Scientist: The target is a nucleotidyl transferase AbiEii/AbiGii toxin family protein from Gordonibacter sp.

Target sequence: GLPSSYEDIVLFTKTLEEILADKLEAFACSTHIRYRDIWDMQWLMRRPTIDLEEACVLRMRKEIDYNETKTFAKGVLRLRKELPQIIEGEEFTRQMKRFLPLDQFDRTIGRAPFRAALIENMRELYERCTASF

Starting nanobody sequence: QVQLVESGGALVQPGGSLRLSCAASGRPVSEGSFRWYRQAPGKEREWVAYIGARGGLTLYEDSVKGRFTISRDDARNTVYLQMNSLKPEDTAVYYCAARYKIIDGLEDYWGQGTQVTVSS

In silico complex, binder last:
């Protein structure tokens, strides 16, 4: 068959904000730790043109559409306590070492200041996304 | 640069209607996301309505749902807030705000506001 050029065109339907919204919802509401989503979220949050408020709006609309307004808020409260343990944990480090090239790991997750900022930035974004707009 | 000019604020009786306009210049309104805020005397500014850059996703603060409608007219480069069933508690200065993506990030623009007074 043909190369996927037409499929590539059709598949460019999600913005970075939409992708971040989906990951914020899934990570907070999941019963298991989605380690790769942590990397994806930190990458998205650092894009110069990412509109974090828009991502929060899109996440909020998804919750309204599925009538699950309390589940996300409970997840955020849990994550406020658990994020440091998760990001400083050995399993997160192991997963990221397998996932990332070594040099990229060493410049990012392997650095204590990077992990500290990641914890704080994620907590702040989740709190923003649970408050009214 | 982008400039926003609000208009349409007036004195109206309870139950009345108004349409606020936010005329934009400098960039197409379709490229930005737009918000209406309001601020009553002695109170903090509060968000009222939102319309997104893509797809036109809209959201409303709970107290205005079903009464207010935000919309966009690309041809006139204007964002509107249609306000129906107005109540005295809707009395405020209403502000239009826009957010646009630029090469190195985001830029926010604000209008100067338009006064809405709902009183018998």
């Amino acid at each position: 068959g043909l190369p996927s050029s037409y499929e590539d065109i059709v598949l460019f339907t999600k913005t970075l904000e939409e992708i971040l919204a989906d990951k914020l919802e899934a990570f907070a509401c999941s019963t298991h730790i989605r380690y790769r989503d942590i990397w994806d979220m930190q990458w998205l949050m650092r894009r110069p043109t990412i509109d974090l408020e828009e991502a929060c709006v899109l996440r909020m609309r998804k919750e309204i559409d599925y009538n699950e307004t309390k589940t996300f808020a409970k997840g955020v409260l849990r994550l406020r306590k658990e994020l440091p343990q998760i990001i400083e944990g050995e399993e997160f480090t192991r997963q990221m070492k397998r996932f990332l090239p070594l040099d990229q790991f060493d410049r990012t997750i392997g650095r204590a200041p990077f992990r500290a900022a990641l914890i704080e930035n994620m907590r702040e974004l989740y709190e923003r996304c649970t408050a009214s707009f | 640069q982008v400039q926003l000019v609000e208009s349409g604020g007036a004195l109206v009786q309870p139950g009345g209607s108004l349409r606020l306009s936010c005329a934009a210049s400098g960039r197409p309104v379709s490229e930005g996301s737009f918000r209406w805020y309001r601020q009553a005397p002695g109170k903090e500014r509060e968000w009222v309505a939102y319309i997104g850059a893509r797809g036109g996703l809209t959201l409303y603060e709970d107290s205005v749902k079903g009464r207010f409608t935000i919309s966009r007219d690309d041809a006139r480069n204007t964002v509107y807030l249609q306000m129906n069933s107005l109540k005295p508690e809707d009395t405020a200065v209403y502000y239009c705000a826009a957010r646009y993506k630029i090469i190195d990030g985001l830029e926010d623009y604000w209008g100067q506001g338009t006064q809405v007074t709902v009183s018998s």

Colleague: The structures and binding effects here are all model predictions, so experiments might show something different.

Scientist: What does L to I at position 106, in the binder's CDR3, do?

Colleague: It is expected to reduce affinity. L106 rests against the target's T49 and D51, whereas the I106 variant cannot be placed reliably on the target. Isoleucine is just as hydrophobic but branches closer to the backbone, so shape may matter against this loop. The starting design remains the current lead.

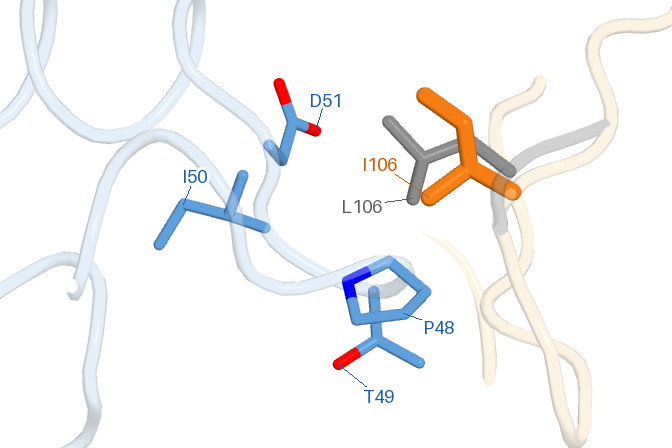
L to I at position 106, with the old side chain gray, the new one orange and target residues P48, T49, I50 and D51 blue. Here and below, any dashes link polar atoms that lie close in one sampled model; the description keeps to bonds found in a majority of the models.

Scientist: How about G to L at position 52, in CDR2?

Colleague: Predicted binding is improved. Glycine has no stable contact, while leucine reaches the target's E54 on a helix, probably filling empty space. The binder's Y50 loses its contact with target F133, and its L57 with target L58, but the variant still becomes the current lead.

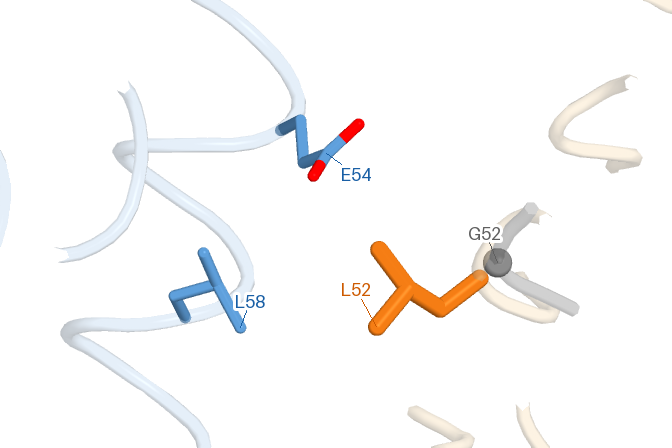
G to L at position 52, with target E54 and L58.

Scientist: The next step combines Y to N at position 50 in CDR2 with R to N at position 99 and G to Q at position 105 in CDR3.

Colleague: That combination is predicted to be strongly deleterious. In the current lead, Y50 lies against target V57, R99 forms salt bridges with target D51 and E53, and G105 grazes target P48 and T49. The variant has no dependable binding arrangement and is dropped. Removing a positive charge beside two acids is a plausible cause, though the mutations are not separated here.

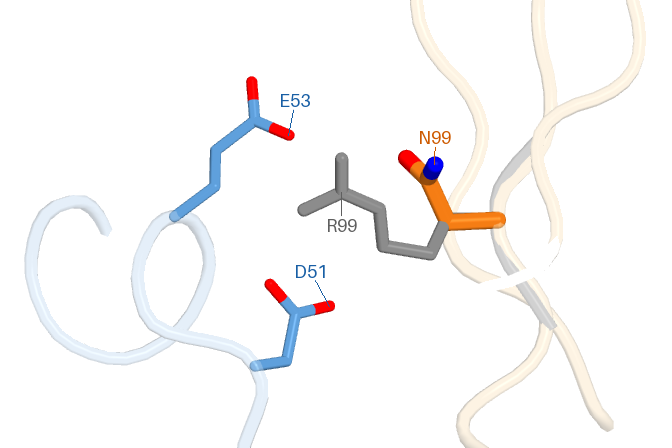
R to N at position 99, laid onto the earlier design's pose, with target D51 and E53.

Scientist: And S to N at position 33, in CDR1, with L to I at position 52?

Colleague: Together they are expected to enhance affinity. S33 only brushes target D51, but N33 hydrogen-bonds to both D51 and E54, as suits an amide facing carboxylates. I52 keeps the contact with target E54 and adds L58, while the binder's R99 loses its salt bridge to E53. Neither mutation can take sole credit, and both enter the current lead.

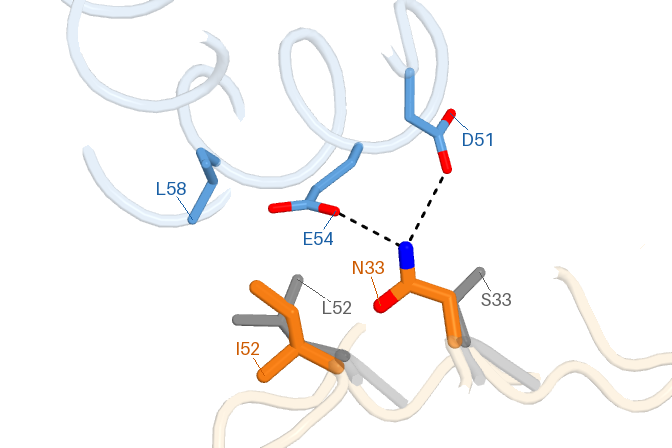
L to I at position 52 and S to N at position 33, with target D51, E54 and L58.

Scientist: What happens with Y to L at position 50?

Colleague: Predicted binding is greatly reduced, so Y50 stays. Leucine meets target V57 just as tyrosine does. Elsewhere, the binder's I52 loses target L58 and its R54 gains a salt bridge with target E18. That suggests a shifted fit, but the contacts don't explain so large a drop.

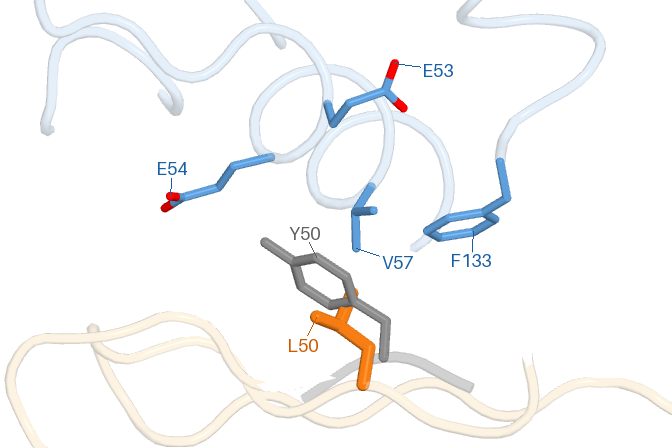
Y to L at position 50, with target E53, E54, V57 and F133.

Scientist: Take P to S at position 28 in CDR1, plus I to L at position 52 and L to V at position 57 in CDR2.

Colleague: This variant is more likely to bind, by the model. Position 28 has no lasting contact either way, and the binder's V57 meets target R61 as its leucine did. L52 now covers target V57 as well as E54 and L58, extending hydrophobic contact along the helix. The binder's R54 also gains contact with target T15 and a salt bridge with E18. The benefit cannot be assigned to one mutation, and all three carry forward in the current lead.

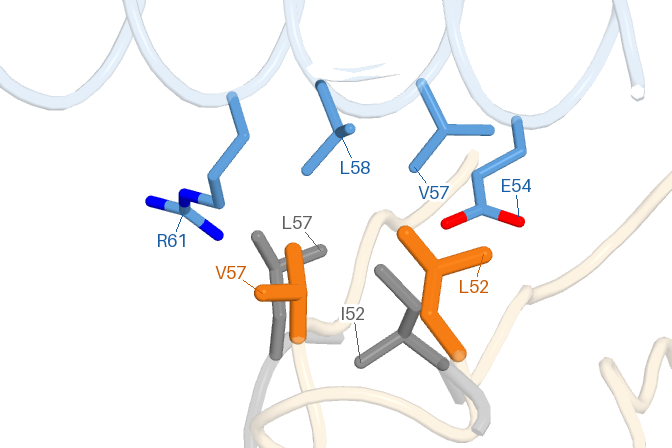
I to L at position 52 and L to V at position 57, with target E54, V57, L58 and R61.

Scientist: What about N to D at position 33 with V to I at position 57?

Colleague: The pair is far inferior by the score and is not kept. N33 hydrogen-bonds to target D51 and E54, and the binder's V57 leans on target R61, but the variant finds no convincing placement. Aspartate would put a negative charge beside two acids, so repulsion is a reasonable guess, although the larger I57 may contribute.

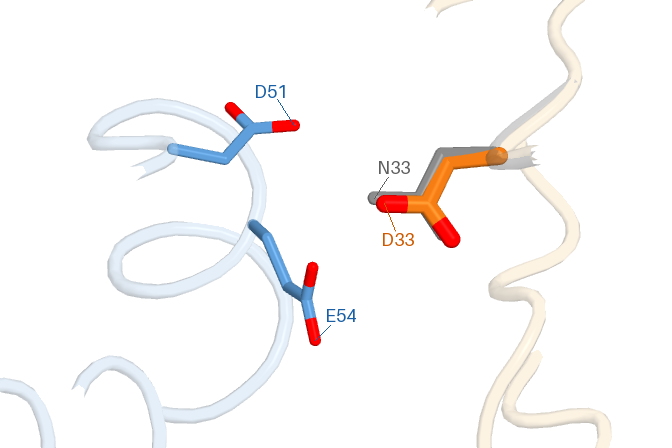
N to D at position 33, laid onto the earlier design's pose, with target D51 and E54.

Scientist: And N to K at position 33, alone?

Colleague: It is expected to reduce affinity sharply. Lysine replaces the hydrogen bonds with salt bridges to target D51 and E54, and presses against E54. However, the binder's R54 loses target T15 and E18, and its L106 loses T49. The longer side chain may disturb the surrounding fit despite its complementary charge. N33 stays.

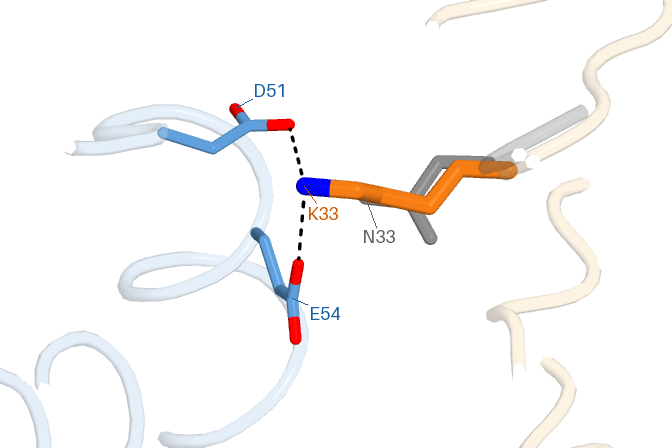
N to K at position 33, with target D51 and E54.

Scientist: How does Y to N at position 50 fare by itself?

Colleague: It is predicted to be about neutral, and the current lead keeps Y50. Both side chains contact target V57, so the aromatic ring appears dispensable here. Leucine also makes that contact yet fares badly in an earlier background, so touching target V57 does not account for the differences at this position.

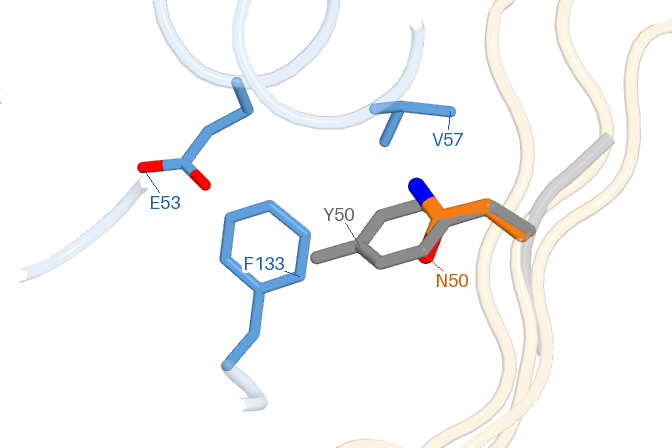
Y to N at position 50, with target E53, V57 and F133.

Scientist: This step stays within CDR2: L to F at position 52, T to D at position 58 and L to F at position 59.

Colleague: By the model, that design is much less likely to bind. F52 touches the same target residues as leucine. T58 has a backbone hydrogen bond to target R61, which D58 hardly reaches. F59 keeps target V57 and M60 but trades F133 for R61 and I64, and the binder's Y37 gains a hydrogen bond to target E53. The lost hydrogen bond or the bulkier rings may outweigh those additions. None of the three is kept.

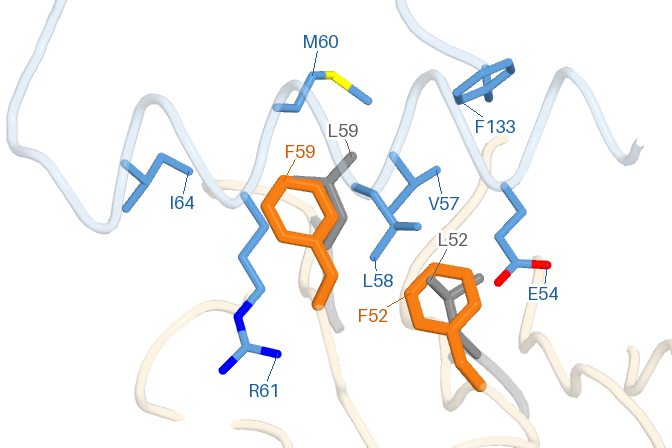
L to F at positions 59 and 52, with target E54, V57, L58, M60, R61, I64 and F133.

Scientist: What does L to E at position 52 do?

Colleague: Predicted binding is severely reduced. Leucine sits against target E54, V57 and L58, while glutamate leaves the complex without a trustworthy arrangement. A carboxylate probably suits neither the neighbouring acid nor the two hydrophobic side chains, so L52 remains.

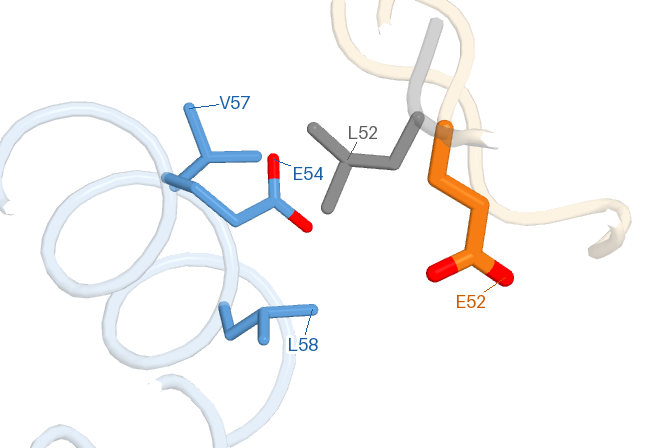
L to E at position 52, with target E54, V57 and L58.

Scientist: And D to H at position 104, in CDR3?

Colleague: Predicted binding is essentially unchanged. Either residue only skims target P48 and T49, which may be why losing the negative charge matters so little. The current lead keeps D104.

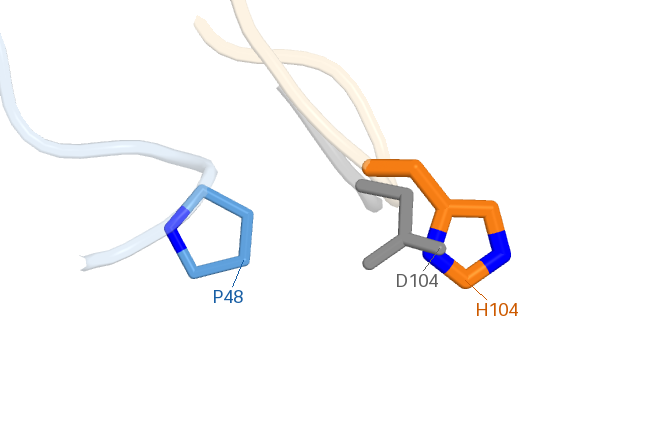
D to H at position 104, with target P48.

Scientist: Consider R to Y at position 54 and V to L at position 57, both in CDR2, with L to V at position 106.

Colleague: The set is predicted to be highly deleterious and is dropped. R54 hydrogen-bonds to the backbone of target T13, lies against T15 and pairs with E18, whereas tyrosine holds no steady contact. The binder's position 57 still meets target R61. V106 gives up leucine's packing against target T49 and D51 for glancing contact with T49 and I50. The losses at 54 and 106 could both contribute.

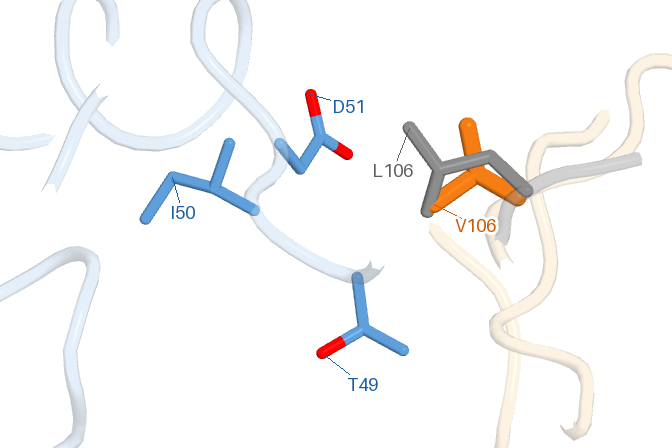
L to V at position 106, with target T49, I50 and D51.

Scientist: What of R to S at position 54, L to Y at position 59 and, in CDR3, K to R at position 101?

Colleague: That variant is inferior by the score. S54 loses arginine's interactions and only grazes target E18 and E54. Y59 keeps target M60 and adds I64 but loses V57 and F133. R101 retains lysine's salt bridge with target E17, adding one with E54 and a hydrogen bond to the T49 backbone, and the binder's R99 gains packing against D51. These gains apparently fail to offset the losses, and the current lead stands.

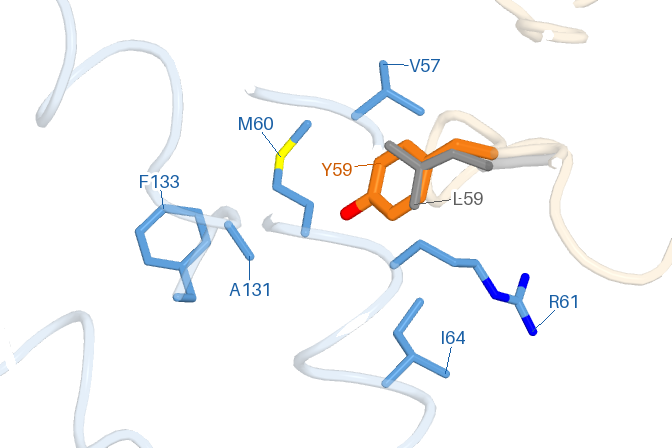
L to Y at position 59, with target V57, M60, R61, I64, A131 and F133.

Scientist: And R to H at position 54 with L to S at position 106?

Colleague: They are expected to reduce affinity greatly. H54 still touches target T15 but loses the bonds to T13 and E18, consistent with a shorter, mostly uncharged side chain. Small, polar S106 loses leucine's hold on target T49 and D51. Either mutation could drive the drop, and neither is kept.

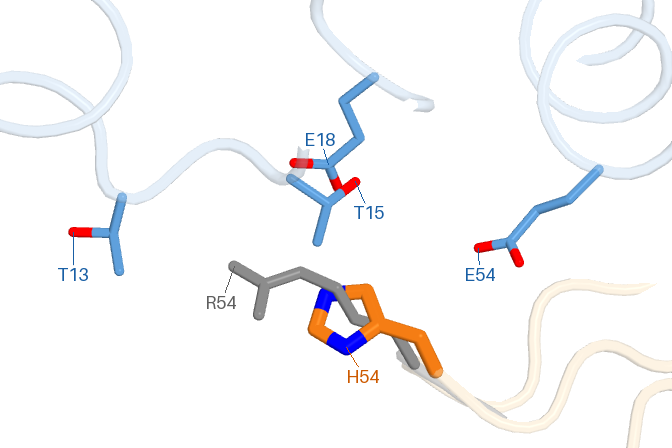
R to H at position 54, with target T13, T15, E18 and E54.

Scientist: Which design comes out best overall?

Colleague: The one from the sixth step, whose predicted binding is far better than the start's. It carries P to S at position 28, S to N at position 33, G to L at position 52 and L to V at position 57, and its interface is modelled with confidence.

Final sequence: QVQLVESGGALVQPGGSLRLSCAASGRSVSEGNFRWYRQAPGKEREWVAYILARGGVTLYEDSVKGRFTISRDDARNTVYLQMNSLKPEDTAVYYCAARYKIIDGLEDYWGQGTQVTVSS

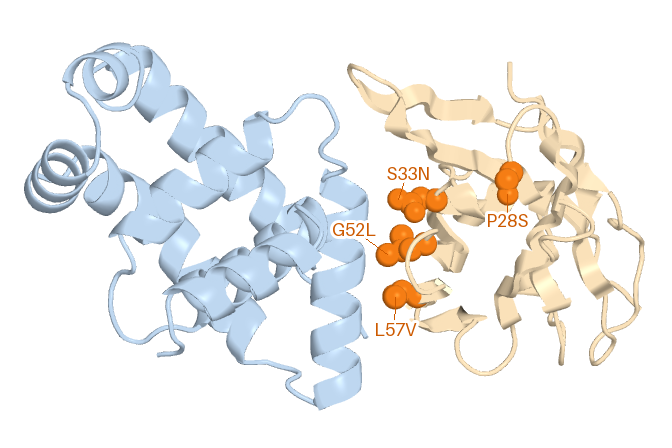
The whole final complex, with the target pale blue, the binder pale orange and the side chains that differ from the start as orange spheres.

Scientist: So what does this target want from a binder?

Colleague: The predictions favor aliphatic side chains along the target's helix: L52 against E54, V57 and L58, and L59 against V57, M60 and the terminal F133. Leucine at 52 is the only improvement isolated by a single mutation. The binder's V57 and T58 engage target R61, its Y50 meets target V57, and its framework D62 touches F133.

For the target's acids, they favor a neutral amide at binder position 33, facing D51 and E54, and positive charges at R54, R99 and K101, facing E18, D51 and E17 respectively. Leucine at 106 suits the target loop around T49. Support for those charges and for L59 comes from contacts and combined mutations, so it is less direct.

Asparagine at 50 and histidine at 104 appear tolerated. The predictions argue against lysine at 33, leucine at 50, glutamate at 52 and isoleucine at 106, and against the combinations that put an acid at 33, add aromatic bulk at 52 or 59, remove R54 or R99, or shorten L106.